Antibody Fv variants against a Leptospira tetratricopeptide repeat protein

The target was a tetratricopeptide repeat protein from Leptospira: MNKFITVALFLSIFTGLYAMPEAQKVEEELIKFTPENEIQLANKLSALGSLKQKVRDYSSAIELYNQSLTVREKMGERESSGYALVLYLKSISEFRQGKSCQALENIKSVISIYQKIGDIDAALNAEEEAYKKYQEACSIHTENVANAQ

The starting Fv, with its heavy (HC) and light (LC) chains each numbered sequentially, was: VH: EVQLLESGGGLVQPGGSLRLSCAASGFTSDFRYSSWVRQAPGKGLEWVSSIFKALGNIYYADSVKGRFTISRDNSKNTLYLQMNSLRAEDTAVYYCARRGGKDPETGKVRIVWGQGTTVTVSS VL: QAVLTQPASLSASPGASASLTCTLRSGISVGSKTIYWYQQKPGSPPQYLLRYRSDSDKQQGSGVPSRFSGSKDASANAGILLISGLQSEDEADYYCMINNGTGAVFGGGTKLTVL

The predicted pose of the binder on its target:
């Protein structure tokens, strides 16, 4: 069970080749899975969120990520790689909805967590892959709002 | 090839201050993470402080917190270490070590060390 | 005790191999850490040799011969620097390093003697 949830999350993030019919089957099996503890619940919620993101249902993805983050926070998991990863995934869905400035604030938190736990490569990769483009998009959004005035 | 050159070391009394500089030459590389590392005579390497470019986040070893301040000047591509309230145990060669991000295509990271500058804290 | 433990010294013959270990303290898993390796010759600054996290996430430093390689021994919770085909110029101090929490941590160093 834990391996199934972990594999589903990795496939949705790293391959990009996860076909929609296969995502539907994995989602159906994941919904049926009954968590035995809060760790499994948080992982199930994150995995479901990533599957919703894969089918471009960003609103559902963000809601599921928020639920996962809430469970993790109750466990005292606010400065861990697992928390940072879910917050990173949330920022991707926010960015794809055009909420670039909110995505920017979340990716800043992700980077700070990675720095505090000593994952320098993850911190610098988040800078390069997300922070730079979120920052640019947020600046453009702010200019468009100002110009509409 | 990139070179880092530290300067500003010297002999200072306990309680004194020094400011170290680390200048980069030979390119316009984007250093994303920069550190000071020191080596006391006959001893191993000890991390002192680091600064991140993007958010400006700064971290210090417990042994130097409140006494040392790391900073950077992006326009001069220079790293600084302001050392106040110096103690005998701060006697060391101070190295500047800087790195870029991982290249997404090659996976390579540029990591560069300077030649070092000597700080001696003695009465 | 110490976050990273290295043997103080190691000797090996020219042409042989040397395996330098960097053992992480209980509570810190080698599996999640990138192990950085540095060489330092007397009177000189440290020089970056390589980093190793996994076979798919590693890097040889610029100009560092391929006879230098990194690996891990998960059962010993250790990073490994392997130097094959030892040459007299490989005689140096070798430091491992990890990023841990908000700072970097160095091992105590291993003095390699080539006899």
């Amino acid at each position: 069970m834990n391996k199934f949830i972990t594999v589903a999350l990795f496939l949705s993030i790293f391959t990009g080749l996860y076909a929609m019919p296969e995502a539907q089957k994995v989602e159906e099996e994941l919904i049926k899975f009954t968590p035995e503890n809060e760790i499994q619940l948080a992982n199930k919620l994150s995995a479901l969120g990533s599957l919703k993101q894969k089918v471009r249902d960003y609103s559902s993805a963000i809601e599921l990520y928020n639920q996962s983050l809430t469970v993790r926070e109750k466990m005292g998991e606010r400065e861990s790689s697992g928390y940072a990863l879910v917050l990173y995934l949330k920022s991707i869905s926010e960015f794809r909805q055009g909420k670039s400035c909110q995505a920017l604030e979340n990716i800043k938190s992700v980077i700070s967590i990675y720095q505090k736990i000593g994952d320098i490569d993850a911190a610098l990769n988040a800078e390069e892959e997300a922070y730079k483009k979120y920052q640019e998009a947020c600046s453009i959004h702010t200019e468009n709002v100002a110009n509409a005035q | 090839e990139v070179q880092l050159l530290e300067s500003g070391g010297g002999l200072v009394q306990p309680g004194g201050s020094l400011r170290l500089s680390c200048a980069a030459s030979g390119f316009t590389s984007d250093f994303r993470y920069s550190s000071w590392v020191r080596q006391a005579p006959g001893k191993g390497l000890e991390w002192v402080s680091s600064i991140f470019k993007a958010l400006g986040n700064i971290y210090y070893a417990d042994s130097v917190k409140g006494r040392f301040t790391i900073s950077r000047d992006n326009s001069k591509n220079t790293l600084y270490l302001q050392m106040n309230s110096l103690r005998a145990e701060d006697t060391a060669v101070y190295y500047c070590a800087r790195r870029g991000g991982k290249d997404p295509e090659t996976g390579k990271v540029r990591i560069v060390w300077g030649q070092g500058t000597t700080v001696t804290v003695s009465s | 005790q110490a976050v990273l433990t290295q043997p103080a010294s190691l000797s090996a013959s020219p042409g042989a191999s040397a395996s330098l270990t960097c053992t992480l303290r209980s509570g810190i898993s080698v599996g999640s850490k990138t192990i950085y390796w540095y060489q330092q010759k007397p009177g000189s600054p440290p020089q970056y040799l390589l980093r190793y996290r996994s076979d798919s996430d590693k890097q040889q430093g610029s100009g560092v011969p391929s006879r230098f390689s990194g690996s891990k021994d998960a059962s010993a919770n250790a990073g490994i620097l392997l130097i094959s085909g030892l040459q007299s110029e490989d005689e140096a101090d070798y430091y491992c390093m990890i990023n841990n929490g908000t700072g970097a941590v160095f091992g105590g160093g291993t003095k390699l003697t080539v006899l």

All structures and effects on binding described here were computed predictions, not laboratory measurements.

1. HC p.Arg32Lys altered a CDR-H1 arginine that formed salt bridges with target Glu127 and Glu128, close to the like charge of Lys132. With this edit, predicted binding appeared unaffected, and the baseline stood. The lysine kept the Glu128 bridge, lost Glu127 and leaned on target Leu124. Any repulsion from Lys132 presumably remained.

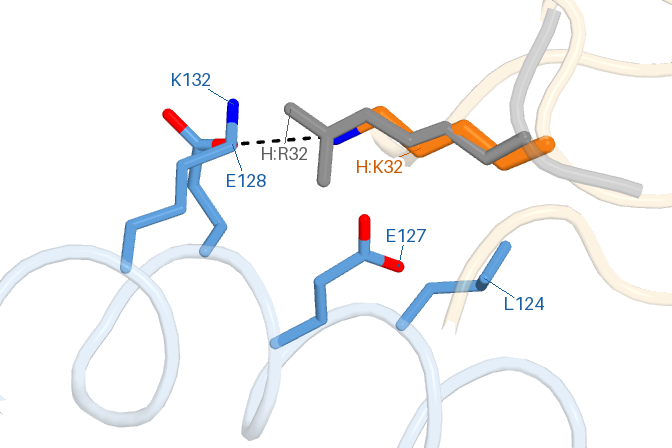
HC p.Arg32Lys, with the old side chain in gray, the new in orange, and target Leu124, Glu127, Glu128 and Lys132 in blue. Dashes in these pictures mark polar contacts in a single prediction; the text goes by what most predictions agree on, which may be fewer bonds.

2. LC p.Asn99Arg replaced a CDR-L3 asparagine lying against target Gly118 and Ile120. The mutant was predicted to be an equally tight partner and was set aside. Arginine touched the same residues, suggesting room for a longer polar side chain but no use for its charge.

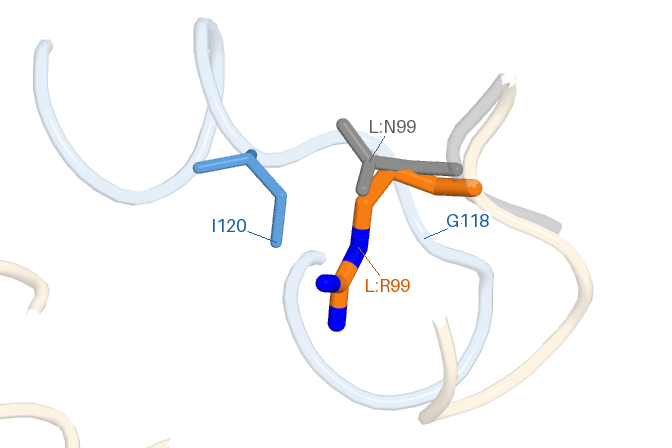
LC p.Asn99Arg with target Gly118 and Ile120.

3. HC p.Arg32Tyr put a neutral ring where arginine had paired with target Glu127 and Glu128. The modelled hold was neither tighter nor looser, so arginine stayed. In a shifted pose, tyrosine lay across target Leu124, Glu127 and Glu128, and HC Arg99 lost its salt bridge to target Asp121. New packing may have offset the missing charge pairs.

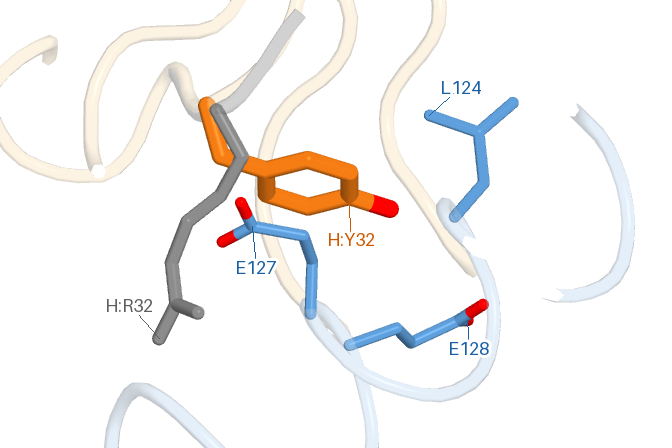
HC p.Arg32Tyr with target Leu124, Glu127 and Glu128, the old binder superposed on the new pose.

4. HC p.Phe52Leu exchanged the CDR-H2 ring that rested on target Gln115, Ile120 and Leu124. Predicted affinity was compromised, and the edit was dropped. Leucine reached Gln115 and Leu124 but missed Ile120, and the backbone hydrogen bond between LC Gly101 and target Gly118 disappeared. Spanning this patch probably required a broader side chain.

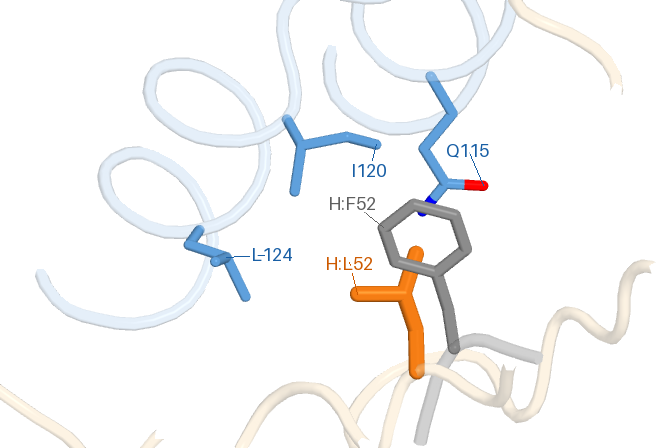
HC p.Phe52Leu with target Gln115, Ile120 and Leu124.

5. HC p.Tyr33Pro replaced a CDR-H1 tyrosine in contact with target Ile120. Predicted binding appeared greatly diminished, and tyrosine was retained. The mutant could not be placed reliably on the target, so there were no contacts to explain the result. Losing the ring or constraining the backbone could have contributed.

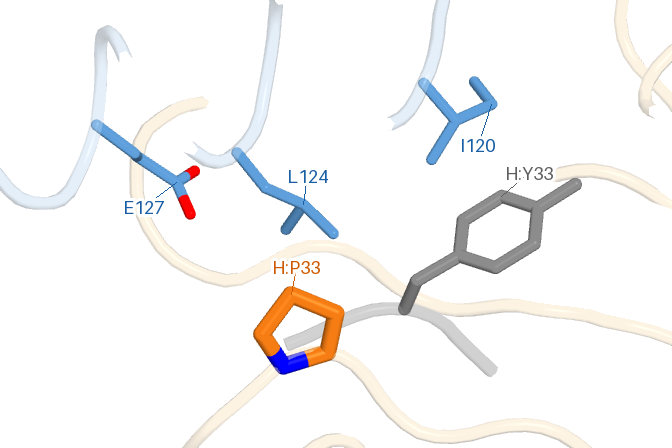
HC p.Tyr33Pro with target Ile120, Leu124 and Glu127.

6. HC p.Tyr33Met swapped the same ring on target Ile120 for a flexible, nonpolar chain. The mutant was modelled as an essentially unchanged partner and was not adopted. Methionine only grazed Ile120, but its hydrophobic bulk may have stood in for the ring.

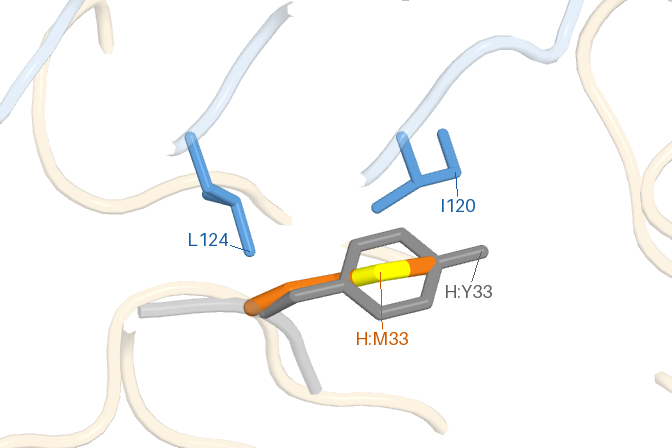
HC p.Tyr33Met with target Ile120 and Leu124.

7. HC p.Asn57Thr changed a CDR-H2 asparagine that hydrogen-bonded to target Ser112 and Gln115 and lay against the latter. The computed hold was tighter, and this mutant became the baseline. Threonine kept both interactions with Gln115 and gave up Ser112, which HC Leu55 now touched. Gln115 also traded a hydrogen bond with HC Tyr59 for one with the HC Ala54 backbone. The compact, branched side chain may have seated the loop better against the target helix.

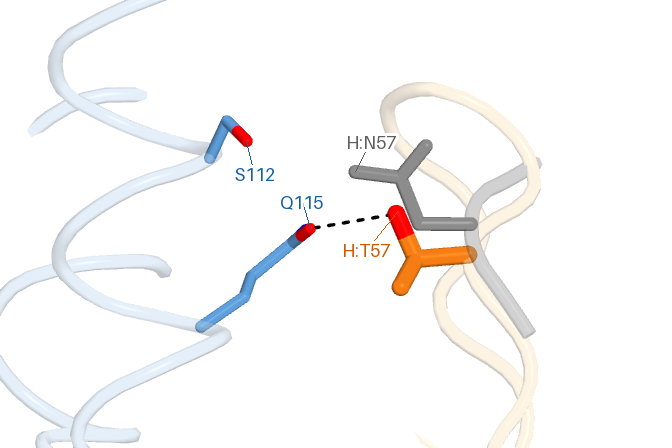
HC p.Asn57Thr with target Ser112 and Gln115.

8. LC p.Asn99Leu replaced the asparagine beside target Gly118 and Ile120 with a nonpolar residue of similar size. Predicted affinity was severely compromised, and the baseline stood. Leucine retained Ile120 but lost Gly118, and a salt bridge from LC Arg51 to target Asp121 broke. Since arginine had been tolerated, this site probably preferred a polar group next to the target loop's backbone.

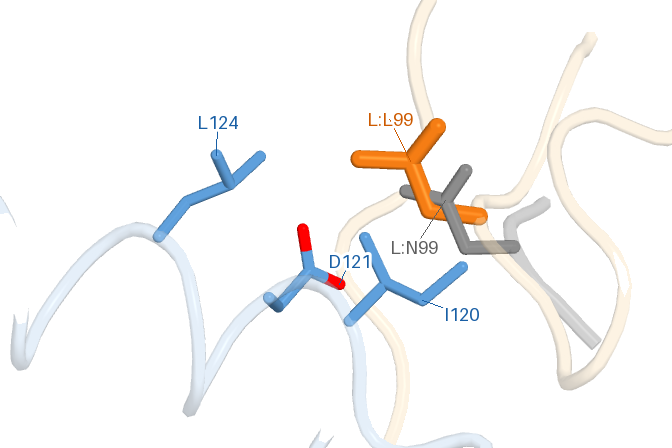
LC p.Asn99Leu with target Ile120, Asp121 and Leu124, the old binder superposed on the new pose.

9. HC p.Arg32Pro removed an arginine that now touched target Leu124, paired with Glu128 and still sat near Lys132. Predicted binding appeared enhanced, and the edit joined HC p.Asn57Thr in the baseline. Proline touched only Leu124, but HC Tyr33 and HC Phe52 also closed onto that residue, and HC Arg99 met target Ile120. Better hydrophobic packing, perhaps with less repulsion, seemed to outweigh the lost salt bridge.

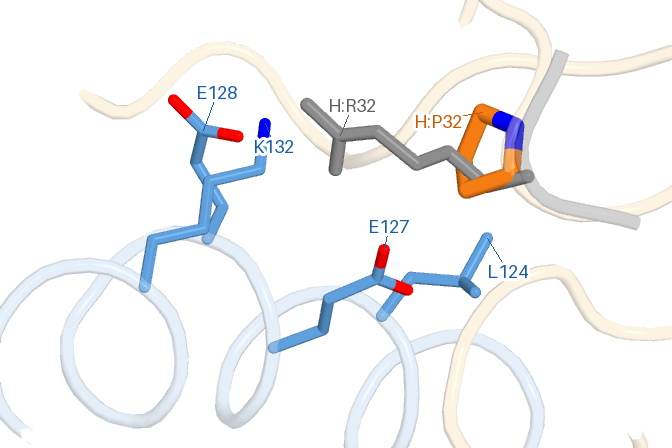
HC p.Arg32Pro with target Leu124, Glu127, Glu128 and Lys132.

10. HC p.Tyr33Asp put a carboxylate where tyrosine now covered target Ile120 and Leu124. The mutant was predicted to be a far looser partner and was discarded. Aspartate kept only Leu124, and HC Arg99 also left Ile120. New polar contacts elsewhere apparently could not repay the cost of a charge against this hydrophobic patch.

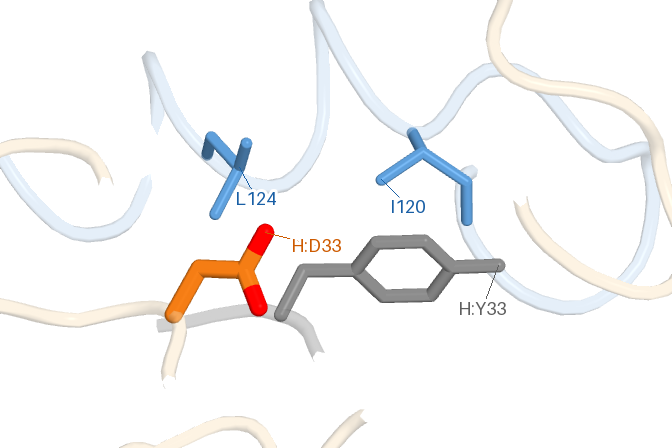
HC p.Tyr33Asp with target Ile120 and Leu124.

11. HC p.Tyr33Pro, this time next to HC Pro32, replaced the ring on target Ile120 and Leu124. The modelled hold was far looser, so tyrosine stayed. The pose shifted, the new proline touched only Leu124, and HC Pro32 lost that contact. Proline probably lacked the reach to cover the patch and may have distorted the loop.

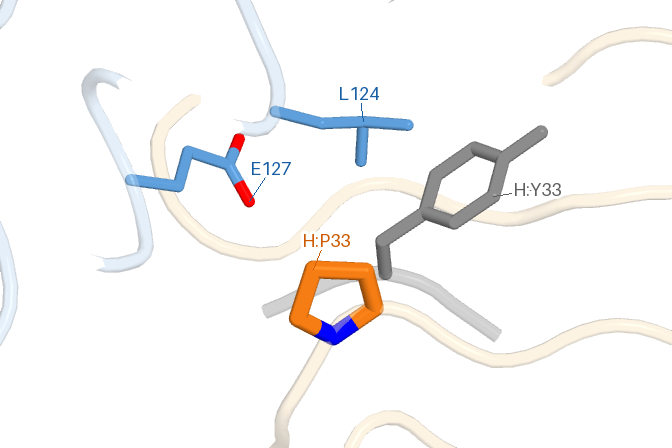
HC p.Tyr33Pro with target Leu124 and Glu127, the old binder superposed on the new pose.

12. HC p.Arg99Asn shortened a CDR-H3 residue that lay on target Ile120 and formed a salt bridge with Asp121. Predicted affinity was conserved, and the baseline stood. Asparagine touched target Leu124 instead, while LC Arg53 paired with target Asp119. The original bridge therefore seemed replaceable.

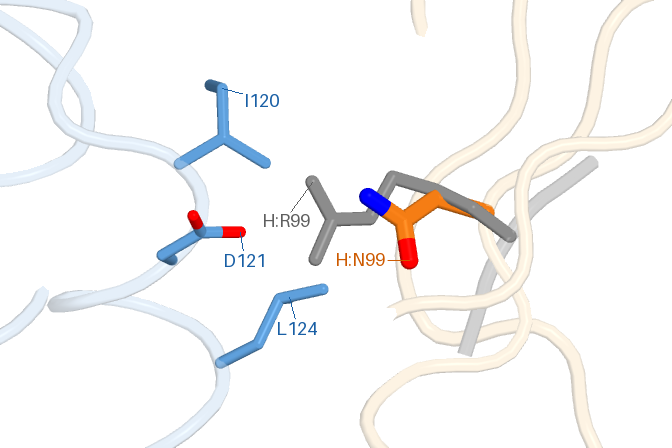
HC p.Arg99Asn with target Ile120, Asp121 and Leu124.

13. HC p.Phe52Ser substituted a small polar residue for the ring spanning target Gln115, Ile120 and Leu124. Computed binding appeared sharply diminished, and the edit was dropped. Serine hydrogen-bonded to Gln115 but reached neither hydrophobic residue, which likely explained a larger penalty than leucine had incurred.

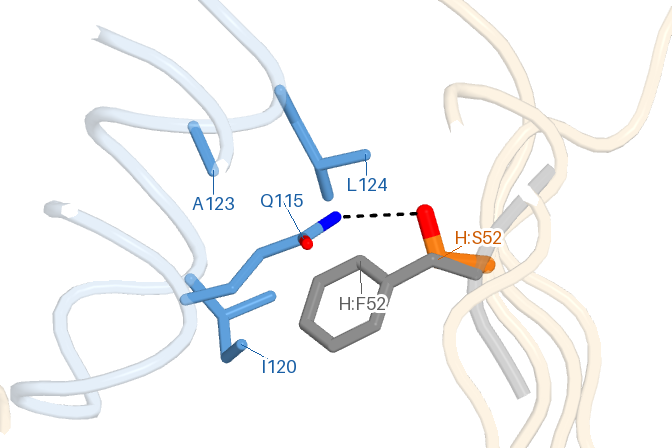
HC p.Phe52Ser with target Gln115, Ile120, Ala123 and Leu124.

14. HC p.Gly100Ser added a side chain where CDR-H3 just brushed target Leu124. The mutant was predicted to be an unchanged partner, and glycine stayed. Serine made no consistent contact with the target, suggesting a peripheral position.

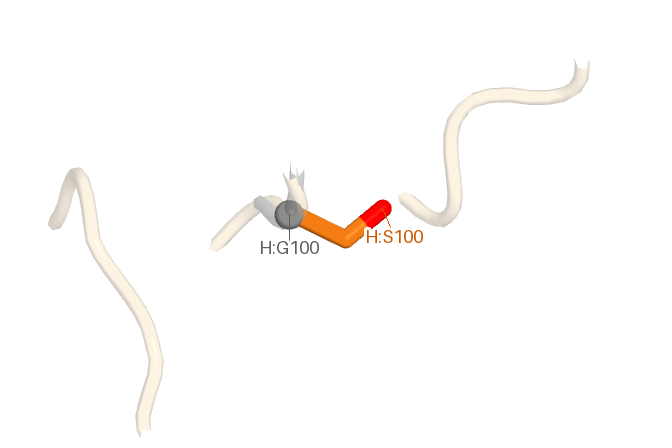
Close-up of HC p.Gly100Ser, with no target residue near enough to draw.

15. HC p.Tyr33Thr placed a short, branched residue where the ring met target Ile120 and Leu124. The predicted hold was much looser, and the baseline stood. Threonine scarcely reached Leu124, the pose moved, and HC Phe52 and HC Ala54 lost their contacts with target Gln115. Insufficient bulk was again the likely cause, despite new salt bridges elsewhere.

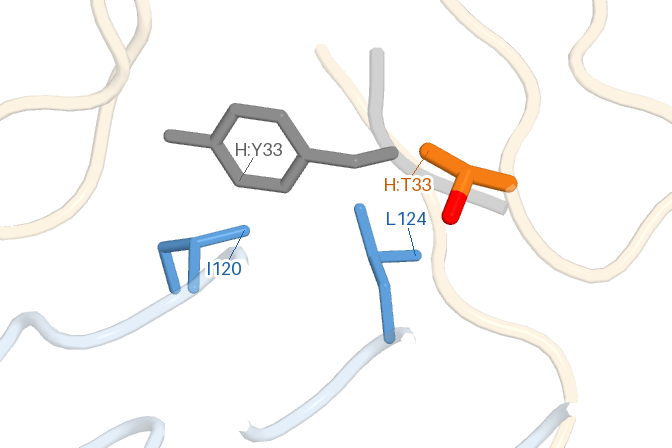
HC p.Tyr33Thr with target Ile120 and Leu124.

16. HC p.Pro32Leu replaced the proline resting on target Leu124. Modelled affinity was conserved, and proline was retained. Leucine kept that contact and extended to target Glu128. This suggested that proline's advantage over arginine owed more to its aliphatic character than to its rigidity.

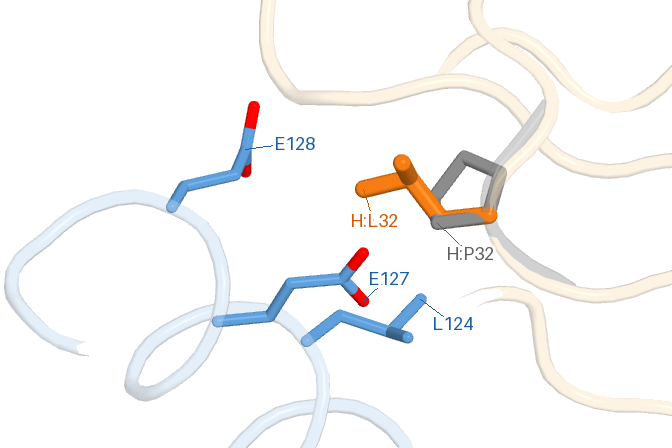
HC p.Pro32Leu with target Leu124, Glu127 and Glu128.

17. HC p.Phe52Trp enlarged the ring on target Gln115, Ile120 and Leu124. Predicted binding appeared unaffected, and phenylalanine stayed. Tryptophan preserved those contacts and added target Ala123, but HC Tyr33 came away from Leu124, perhaps cancelling the gain.

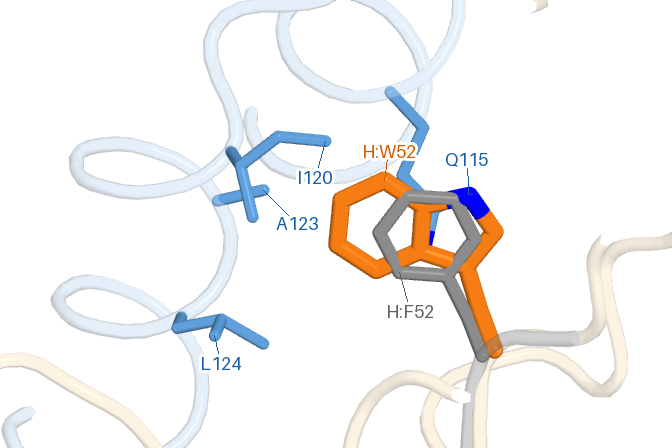
HC p.Phe52Trp with target Gln115, Ile120, Ala123 and Leu124.

The best design, predicted to bind far better than the start, carried HC p.Arg32Pro + HC p.Asn57Thr: VH: EVQLLESGGGLVQPGGSLRLSCAASGFTSDFPYSSWVRQAPGKGLEWVSSIFKALGTIYYADSVKGRFTISRDNSKNTLYLQMNSLRAEDTAVYYCARRGGKDPETGKVRIVWGQGTTVTVSS VL: QAVLTQPASLSASPGASASLTCTLRSGISVGSKTIYWYQQKPGSPPQYLLRYRSDSDKQQGSGVPSRFSGSKDASANAGILLISGLQSEDEADYYCMINNGTGAVFGGGTKLTVL

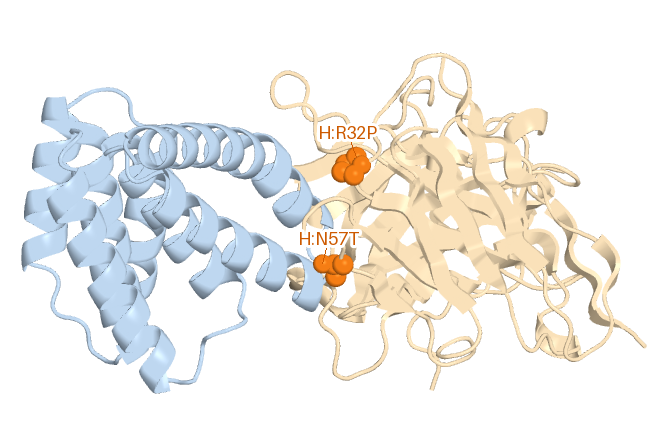
The final complex, with the target in pale blue, the binder in pale orange, and the side chains from HC p.Arg32Pro + HC p.Asn57Thr as orange spheres.

Overall, the predictions favored a binder that covered the target's hydrophobic Ile120 and Leu124 while hydrogen-bonding to its Gln115. That meant an aromatic ring at HC 52, a large, mostly nonpolar residue such as tyrosine or methionine at HC 33, and proline or leucine at HC 32. Threonine was preferred to asparagine at HC 57, and a polar side chain suited LC 99 beside target Gly118. The changes to avoid were smaller, nonaromatic residues at HC 52, proline or short polar residues at HC 33, and leucine at LC 99. Salt bridges seemed secondary: those from HC 32 and HC 99 could be given up, and new ones did not rescue predicted binding when HC 33 or HC 52 lost its bulk.